Designing a minibinder against the zinc-specific metallo-regulatory protein

An exposed strand edge poses two chemical problems at once: its backbone offers hydrogen bonds that demand a well-aligned partner, while the side chains beside it form an uneven surface to cover. On the zinc-specific metallo-regulatory protein from Bacillota, such an edge lay next to a helix, among a mixture of oily and charged residues.

Target sequence: MEFEEFLRKKGLKVTSQRLAIMKVLESSSSMLTATEIFERVKEILPGVNFSTIYRNVELMKKRGILCTVIRGERIPSYGLRVEEEHHHHFICKGCGKSVVIEYCPMNFMGEEVKKKGFLPVEHEFVVYGFCRDCEGSGLKK

Starting binder sequence: SVEKLSTGNVKGKVNFEATFKEKLFNLKTGKILDILVEIFVDSDDDGYATMYISATLIGDDDDEASEEDEEILKLILELMEKFAKRFVEILENQ

A model of the two together, with the target as the first chain:
Amino acid sequence: MEFEEFLRKKGLKVTSQRLAIMKVLESSSSMLTATEIFERVKEILPGVNFSTIYRNVELMKKRGILCTVIRGERIPSYGLRVEEEHHHHFICKGCGKSVVIEYCPMNFMGEEVKKKGFLPVEHEFVVYGFCRDCEGSGLKK
Amino acid sequence: SVEKLSTGNVKGKVNFEATFKEKLFNLKTGKILDILVEIFVDSDDDGYATMYISATLIGDDDDEASEEDEEILKLILELMEKFAKRFVEILENQ
Repeated sequence: MEFEEFLRKKGLKVTSQRLAIMKVLESSSSMLTATEIFERVKEILPGVNFSTIYRNVELMKKRGILCTVIRGERIPSYGLRVEEEHHHHFICKGCGKSVVIEYCPMNFMGEEVKKKGFLPVEHEFVVYGFCRDCEGSGLKK
Repeated sequence: SVEKLSTGNVKGKVNFEATFKEKLFNLKTGKILDILVEIFVDSDDDGYATMYISATLIGDDDDEASEEDEEILKLILELMEKFAKRFVEILENQ
């Protein structure tokens, strides 16, 4: 789906700042903090300020365009939300690398939940761990 | 909320945490249950592993947990534990 189309589907006007945010996140192999997004967007749009980026990132998260995780320092990191209704990620706690995973708990348990008289409405599944690069670089445990 | 601590043995080292958020519509009451499942798995160098898993209702302060709510939480906990054990098996072969 084109970025413009996705923004409109989620009820947001298409702006250069929002497109730049999406482009930066699409090209990144890891989730980024608001500061990291700002620095990369500034390379595309030199006149942008941090408050503009932060407000748009938070708004885009609220509209379901971005997902977020909190790393161990309580600093939010953001990534593009997959267009599918399901949202399944592995997030590296060391470097912030994000990988879409296909293991969905609801495929496993959805029928049992329905048998009990409940309908699944929406879900989110996130796994946090260390990727091979971070684990192999001297992480002890 | 409900929780469980389990132990076991794994091949190699397995460390992860996970969250599963689920909104369920209760057909009998018309209410939405907003559920958070948290999973923590850690193993030592000898292959001894600990799994902690919890399922909690998140939502309005005035919500009273019914026996039905507790039963669905226990079911979800048990199913997520099985799912997590399968996930551990996949990871330990890496």

The 94-residue binder began with its second strand paired along the target's edge, from Leu119 to Tyr128. Its first helix lay alongside, against target residues including Tyr103, Pro105, Phe108, Met109 and Phe118. All structures and binding outcomes here were computational predictions, and none was measured.

Each step made several swaps in the incumbent, the best design up to that point, and was judged against it. Swapped residues always belong to the binder.

1. The first step put aspartate in place of Glu22, alanine in place of Met80 and tyrosine in place of Lys82. The variant was expected to be a weaker binder than the starting design. Met80 had covered target Pro105 and Met109, whereas alanine only grazed Met109. Asp22 scarcely reached target Met106, and both Tyr82 and the binder's unchanged Phe83 lacked the earlier packing against target Phe108. Thinner coverage of the target's oily helix was a plausible cause, and the starting design stayed.

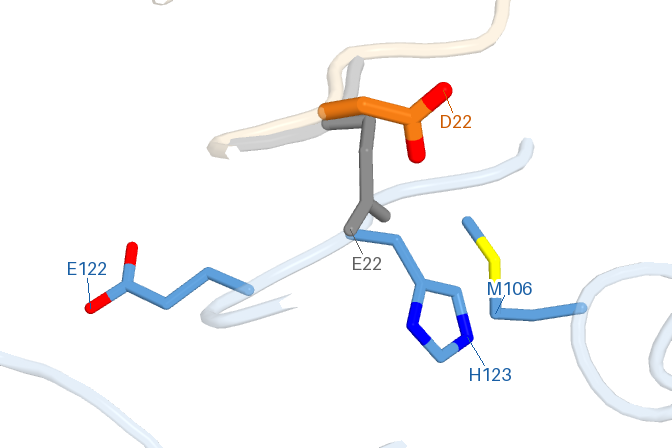
Aspartate in place of Glu22 near target Met106, Glu122 and His123, with the old side chain gray, the new one orange and target residues blue. Each close-up shows one of several predicted models, with close polar atoms joined by dashes; the description keeps to bonds found in a majority of the models.

2. Next came glutamine in place of Glu17, glutamate in place of Phe25 and tyrosine in place of Met80. A weaker binder was predicted. The original residues had supplied a salt bridge to target Lys93, backbone hydrogen bonds at both ends of the strand, and packing against target Pro105 and Met109. The variant could not be placed reliably on the target, so there were no new contacts to explain the decline.

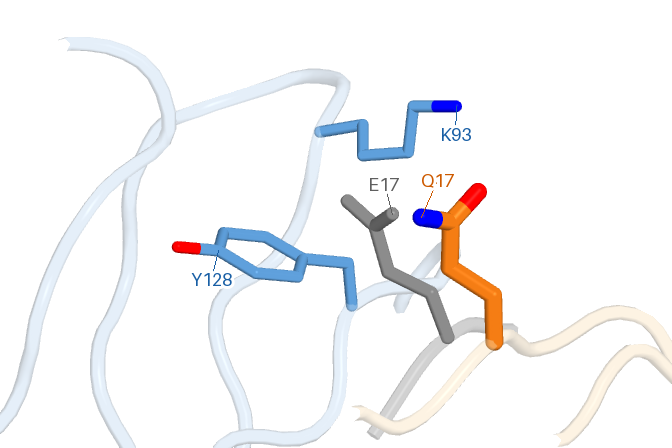
Glutamine in place of Glu17, with target Lys93 and Tyr128.

3. With tyrosine in place of Leu79, isoleucine in place of Met80 and histidine in place of Lys82, expected binding was about the same. Tyr79 kept leucine's contacts with target Phe108, Met109 and Glu112, and Ile80 still covered target Pro105 and Met109. Other sizeable, largely nonpolar side chains could apparently do these jobs. His82 let go of target Phe108, suggesting that this particular contact was dispensable. The swaps were not kept.

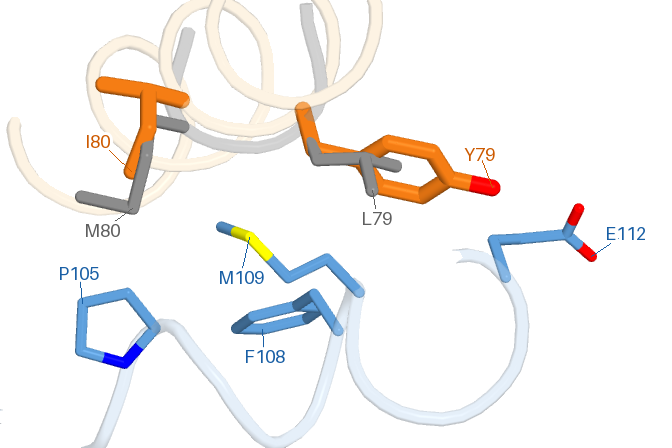
Tyrosine in place of Leu79 and isoleucine in place of Met80, with target Pro105, Phe108, Met109 and Glu112.

4. Methionine went in place of Phe16, asparagine in place of Lys21 and isoleucine in place of Lys82. The result was expected to bind much like the incumbent, which stayed. Met16 still rested against target Val127, and Ile82 against target Phe108. Asn21 preserved the hydrogen bond to target Glu124. Because that bond joined two backbones, it did not call for a particular side chain.

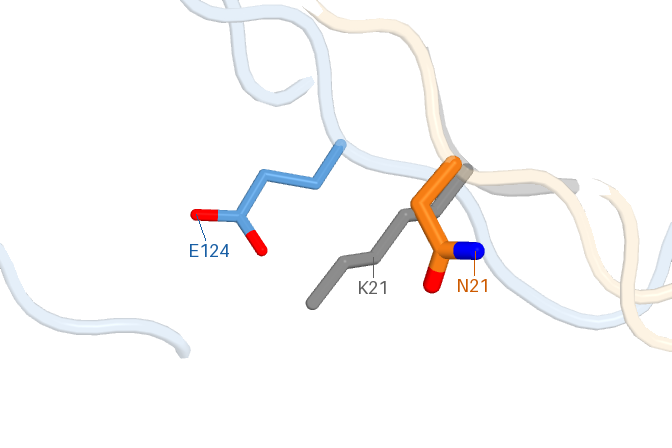
Asparagine in place of Lys21, opposite target Glu124.

5. This step tried tyrosine in place of Phe25, lysine in place of Leu27 and valine in place of Ile90. Predicted binding hardly moved, and nothing was carried forward. Tyr25 retained the backbone bond to target Leu119 and added packing against it. Lys27 met target Gly117 as leucine had, while the smaller Val90 still reached target Tyr103. Both ends of the interface seemed tolerant of these changes.

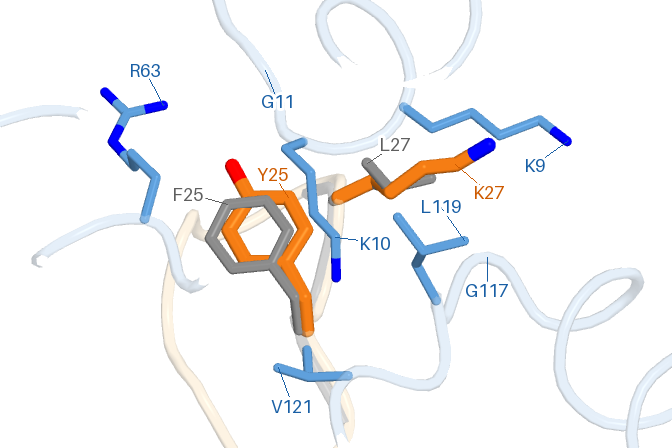
Tyrosine in place of Phe25 and lysine in place of Leu27, with target residues including Gly117, Leu119 and Val121.

6. Leucine in place of Lys13, tryptophan in place of Phe25 and methionine in place of Leu79 gave a design expected to be neither stronger nor weaker. Leu13 settled against target Lys140, which lysine had only brushed, and Met79 preserved leucine's contacts. The broad tryptophan ring spread over target Met31, Gly79, Leu119 and Val121. Touching more of the target thus did not guarantee a predicted gain, and the incumbent remained.

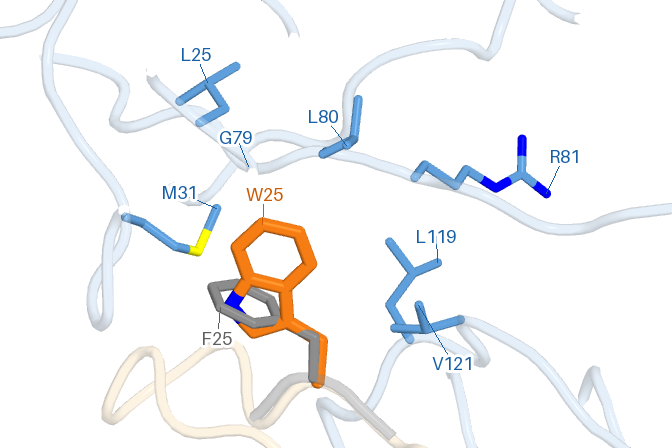
Tryptophan in place of Phe25, with target residues including Met31, Gly79, Leu119 and Val121.

7. The next variant carried arginine in place of Glu22, tyrosine in place of Lys82 and leucine in place of Ile90. It was expected to be a weaker binder. Position 22 traded target Met106 for target His123, and Leu90 lost steady contact with target Tyr103. As in step 1, binder positions 82 and 83 both came away from target Phe108. The repetition cast suspicion on Tyr82, although both steps also changed position 22.

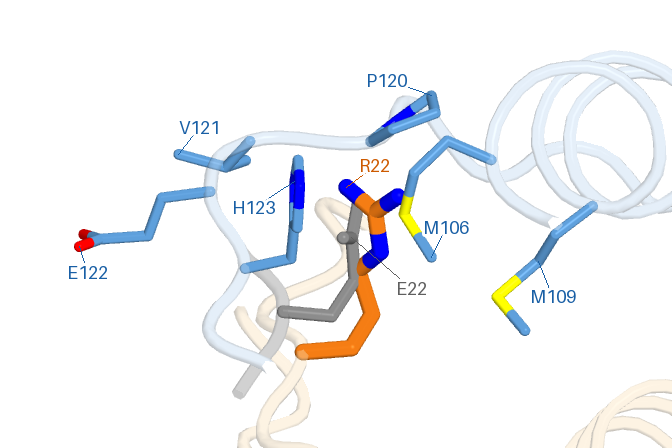
Arginine in place of Glu22, with target residues including Met106, Met109 and His123.

8. Aspartate was tried in place of Phe20, with glutamate in place of Lys23 and leucine in place of Phe83. The expectation was a far weaker binder, and no dependable bound structure emerged. The two rings had shared a hydrophobic patch around target Pro105 and Phe125, while Lys23 had formed a salt bridge with target Glu122. Burying a carboxylate, bringing like charges together and removing aromatic surface could each have hurt, but their effects could not be separated.

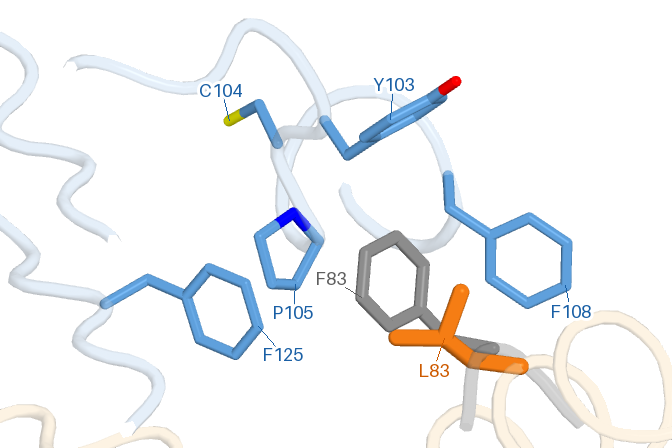
Leucine in place of Phe83, overlaid on the earlier pose beside target Tyr103, Cys104, Pro105, Phe108 and Phe125.

9. Alanine in place of Glu17, tyrosine in place of Phe20 and serine in place of Asn26 left expected binding roughly level. Ala17 gave up the salt bridge to target Lys93 but kept the backbone bond to target Tyr128, so the charge pair appeared inessential. Tyr20 held all the old ring's partners except target Met106, and Ser26 still touched target Phe118. The starting design remained the incumbent.

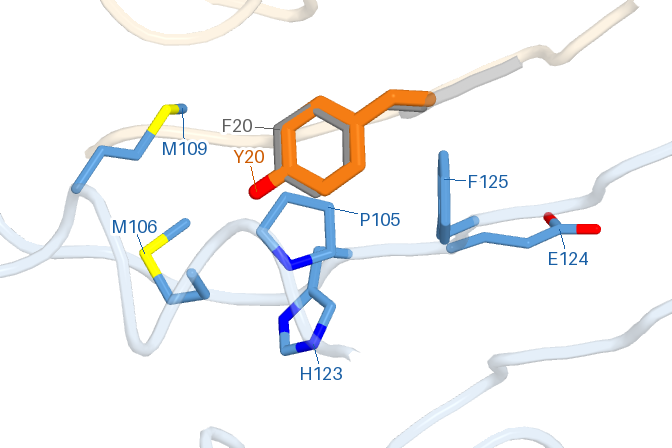
Tyrosine in place of Phe20, with target residues including Pro105, Met106, Met109, His123 and Phe125.

10. This step put proline in place of Glu22, tyrosine in place of Phe25 and phenylalanine in place of Ile72. The design was expected to be a far stronger binder and became the incumbent, with all three swaps carried forward. Pro22 lay against target Met109, whereas glutamate had touched target Met106, which binder Leu24 now reached. Phe72 added target Val113 to isoleucine's partners, Lys116 and Phe118. Removing a charge beside two methionines and enlarging a hydrophobic side chain may have improved the fit, despite contacts lost by binder Glu68 and Met80. Tyr25 simply kept its backbone bond, and no swap could be credited alone.

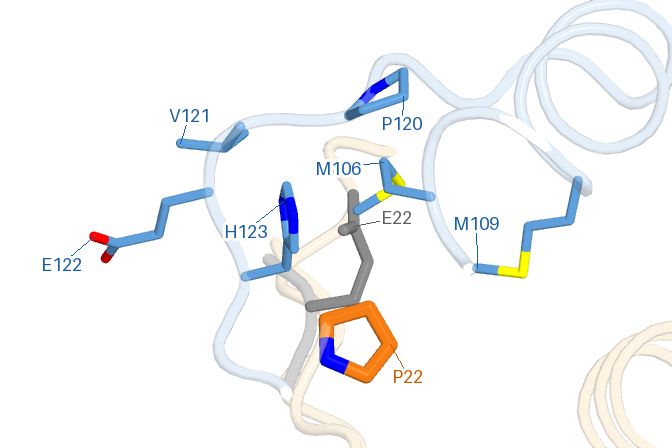
Proline in place of Glu22, with target residues including Met106, Met109 and Pro120.

11. Threonine went in place of Ala18, arginine in place of Lys21 and valine in place of Ile76. This combination was expected to bind more weakly than the new incumbent. Thr18 stayed against target Val127 and added a hydrogen bond to the backbone of target Val126, while Arg21 maintained strand pairing. Val76, one carbon smaller than isoleucine, lost target Met109. That gap, or the cost of placing a hydroxyl in oily surroundings, may have outweighed the new bond.

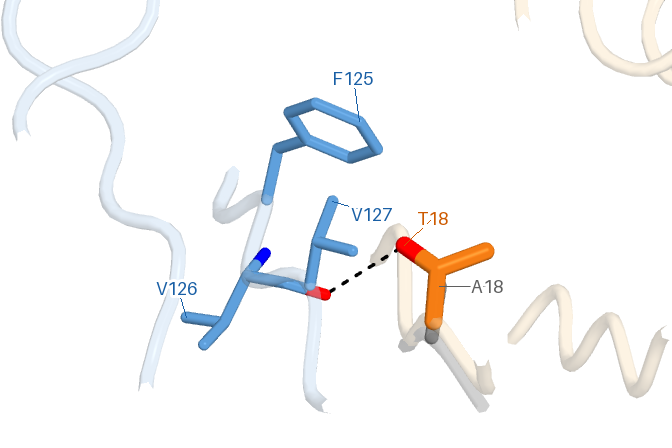
Threonine in place of Ala18, with target Phe125, Val126 and Val127.

12. With isoleucine in place of Thr19, phenylalanine in place of Leu24 and valine in place of Ile76, a stronger binder was expected, and all three swaps entered the incumbent. Phe24 kept leucine's contacts with target Met106, Phe118 and Pro120 and extended to target Met109 and Val113. Ile19, a good strand former, retained the backbone bond to target Val126. Binder Met80 regained target Met109 as binder Pro22 lost it, and Val76 only skimmed it. The larger ring plausibly filled the space between the target's helix and strand, perhaps compensating for the smaller valine.

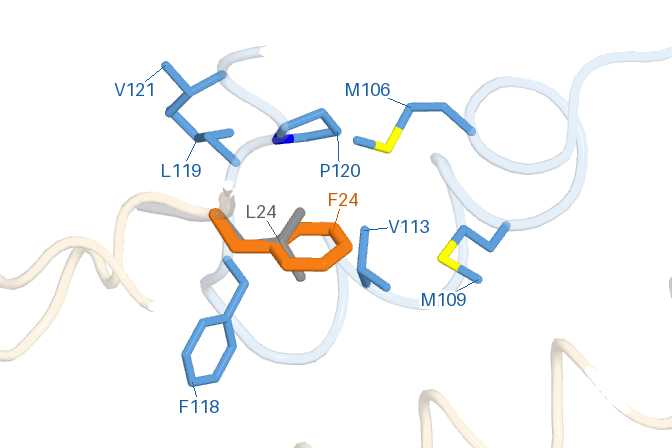
Phenylalanine in place of Leu24, with target residues including Met106, Met109, Val113, Phe118 and Pro120.

13. Arginine in place of Glu17, glutamine in place of Phe24 and isoleucine in place of Leu33 produced a binder expected to be weaker. Of the ring's partners, Gln24 retained only target Phe118, which position 33 also continued to touch. Arg17 lost the salt bridge to target Lys93 and brought a like charge nearby. A polar amide probably suited the oily hollow poorly, though the charge reversal could also have contributed.

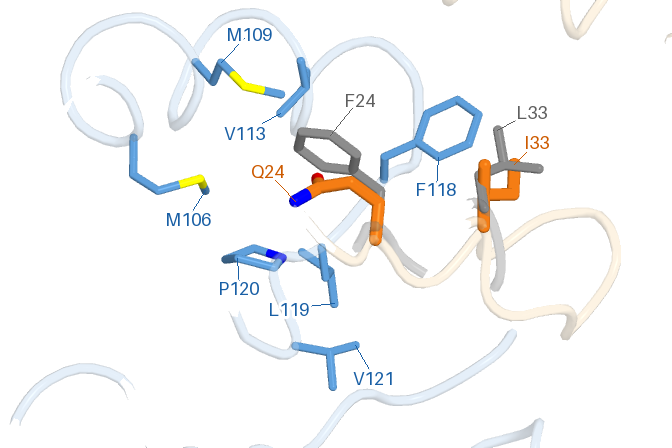
Glutamine in place of Phe24 and isoleucine in place of Leu33, with target residues including Met106, Met109, Val113 and Phe118.

14. Then came glycine in place of Glu17, alanine in place of Leu75 and tyrosine in place of Phe83. Binding was predicted to weaken. Gly17 kept only the backbone bond to target Tyr128, and Ala75 still touched target Lys116. Tyr83 gained a hydrogen bond to the backbone of target Tyr103 but lost target Cys104. Since alanine had been tolerated at position 17, glycine's flexibility, reduced bulk at 75 or a partly buried hydroxyl at 83 seemed likelier causes than the missing salt bridge.

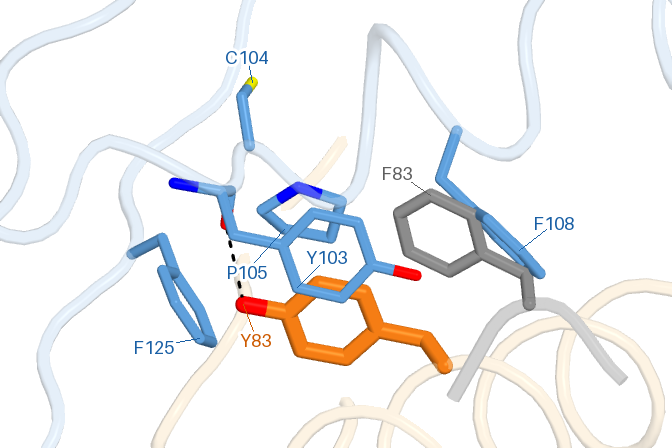
Tyrosine in place of Phe83, with target Tyr103, Cys104, Pro105, Phe108 and Phe125.

15. A variant with aspartate in place of Asn26, lysine in place of Gly30 and histidine in place of Leu77 was expected to bind about as well as the incumbent. Asp26 remained against target Phe118, and positions 30 and 77 had no lasting contact with the target before or after. The interface was essentially undisturbed, and the swaps were not adopted.

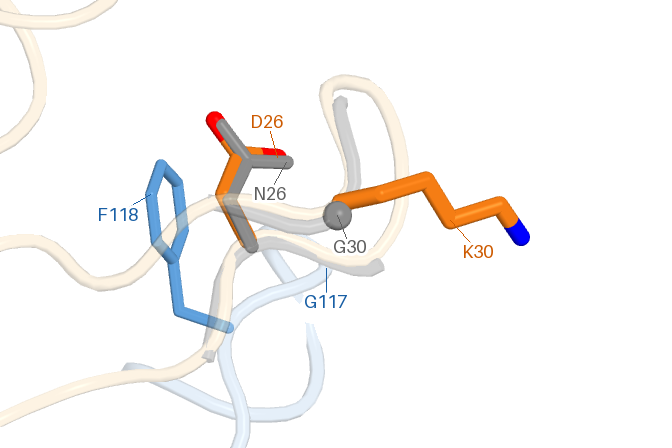
Aspartate in place of Asn26 and lysine in place of Gly30, with target Gly117 and Phe118.

16. Lysine went in place of Ile19, phenylalanine in place of Tyr25 and aspartate in place of Arg86. The prediction was for a weaker binder. Backbone bonds to target Val126 and Leu119 survived, and Asp86 brushed target Phe108, where arginine had made no steady contact. Elsewhere, binder Phe24 slipped off target Met109. These small contact changes did not clearly explain the result.

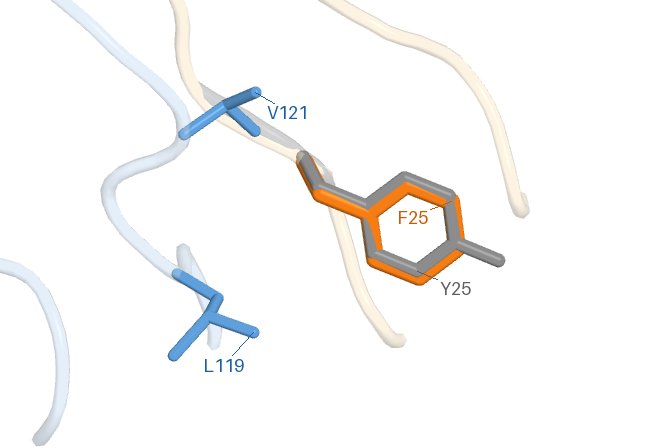
Phenylalanine in place of Tyr25, with target Leu119 and Val121.

17. With alanine in place of both Leu79 and Phe83, and asparagine in place of Arg86, the design was expected to be a weaker binder. Ala79 kept target Met109 but lost target Glu112. Ala83 still touched target Pro105 and Phe108 but no longer covered target Tyr103, Cys104 or Phe125. Its new backbone hydrogen bond to target Tyr103, and Asn86's contact with target Phe108, apparently could not make up for the missing hydrophobic bulk.

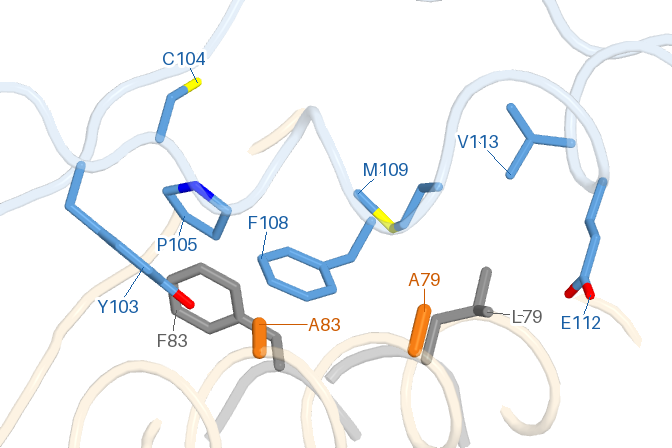
Alanine in place of Phe83 and Leu79, with target residues including Tyr103, Pro105, Phe108, Met109 and Glu112.

18. This step tried tryptophan in place of Glu17, serine in place of Tyr25 and arginine in place of Met80. A far weaker binder was expected. Trp17 and Ser25 kept their backbone bonds, though the salt bridge to target Lys93 disappeared. Arg80 abandoned target Pro105 and Met109, binder Phe83 lost target Tyr103 and Cys104, and binder Ala18 lost target Phe125. Despite some new contacts elsewhere, a charge at the oily center may have unsettled the surrounding packing.

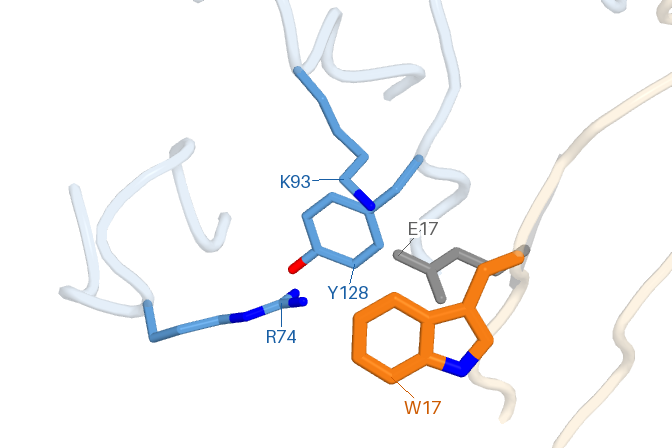
Tryptophan in place of Glu17, with target Arg74, Lys93 and Tyr128.

The best design overall came from step 12 and was expected to be a far stronger binder than the start. It carried Pro22, Tyr25 and Phe72 from step 10, together with Ile19, Phe24 and Val76.

Final binder sequence: SVEKLSTGNVKGKVNFEAIFKPKFYNLKTGKILDILVEIFVDSDDDGYATMYISATLIGDDDDEASEEDEEFLKLVLELMEKFAKRFVEILENQ

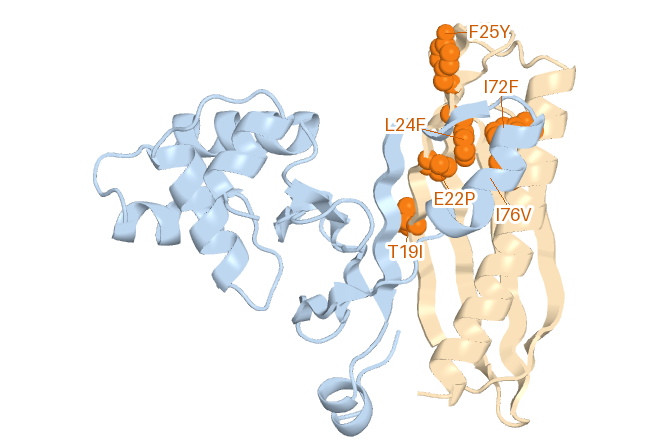
The final complex, with the target pale blue, the binder pale orange and side chains that differ from the start as orange spheres.

The predictions favored a binder that paired a strand with the target's edge and covered the adjoining hydrophobic surface. Binder positions 17, 19, 21, 23, 25 and 27 supplied the backbone hydrogen bonds. Several accepted different side chains, and neither the salt bridge at 17 nor extra packing at 25 appeared decisive.

Side-chain chemistry seemed to matter more over the oily patch. The favored arrangement had aromatic rings at binder positions 20 and 83, around target Pro105 and Phe125, and phenylalanines at 24 and 72, against target Val113 and Phe118. It also had proline at 22 and substantial, largely nonpolar residues at 79 and 80. The predictions disfavored combinations that put charge at 20 or 80, a polar amide at 24, alanine at 79, 80 or 83, or tyrosine at 82 or 83, though each preference was inferred from swaps made in groups. Where a new hydrogen bond came with lost hydrophobic packing, they favored keeping the packing.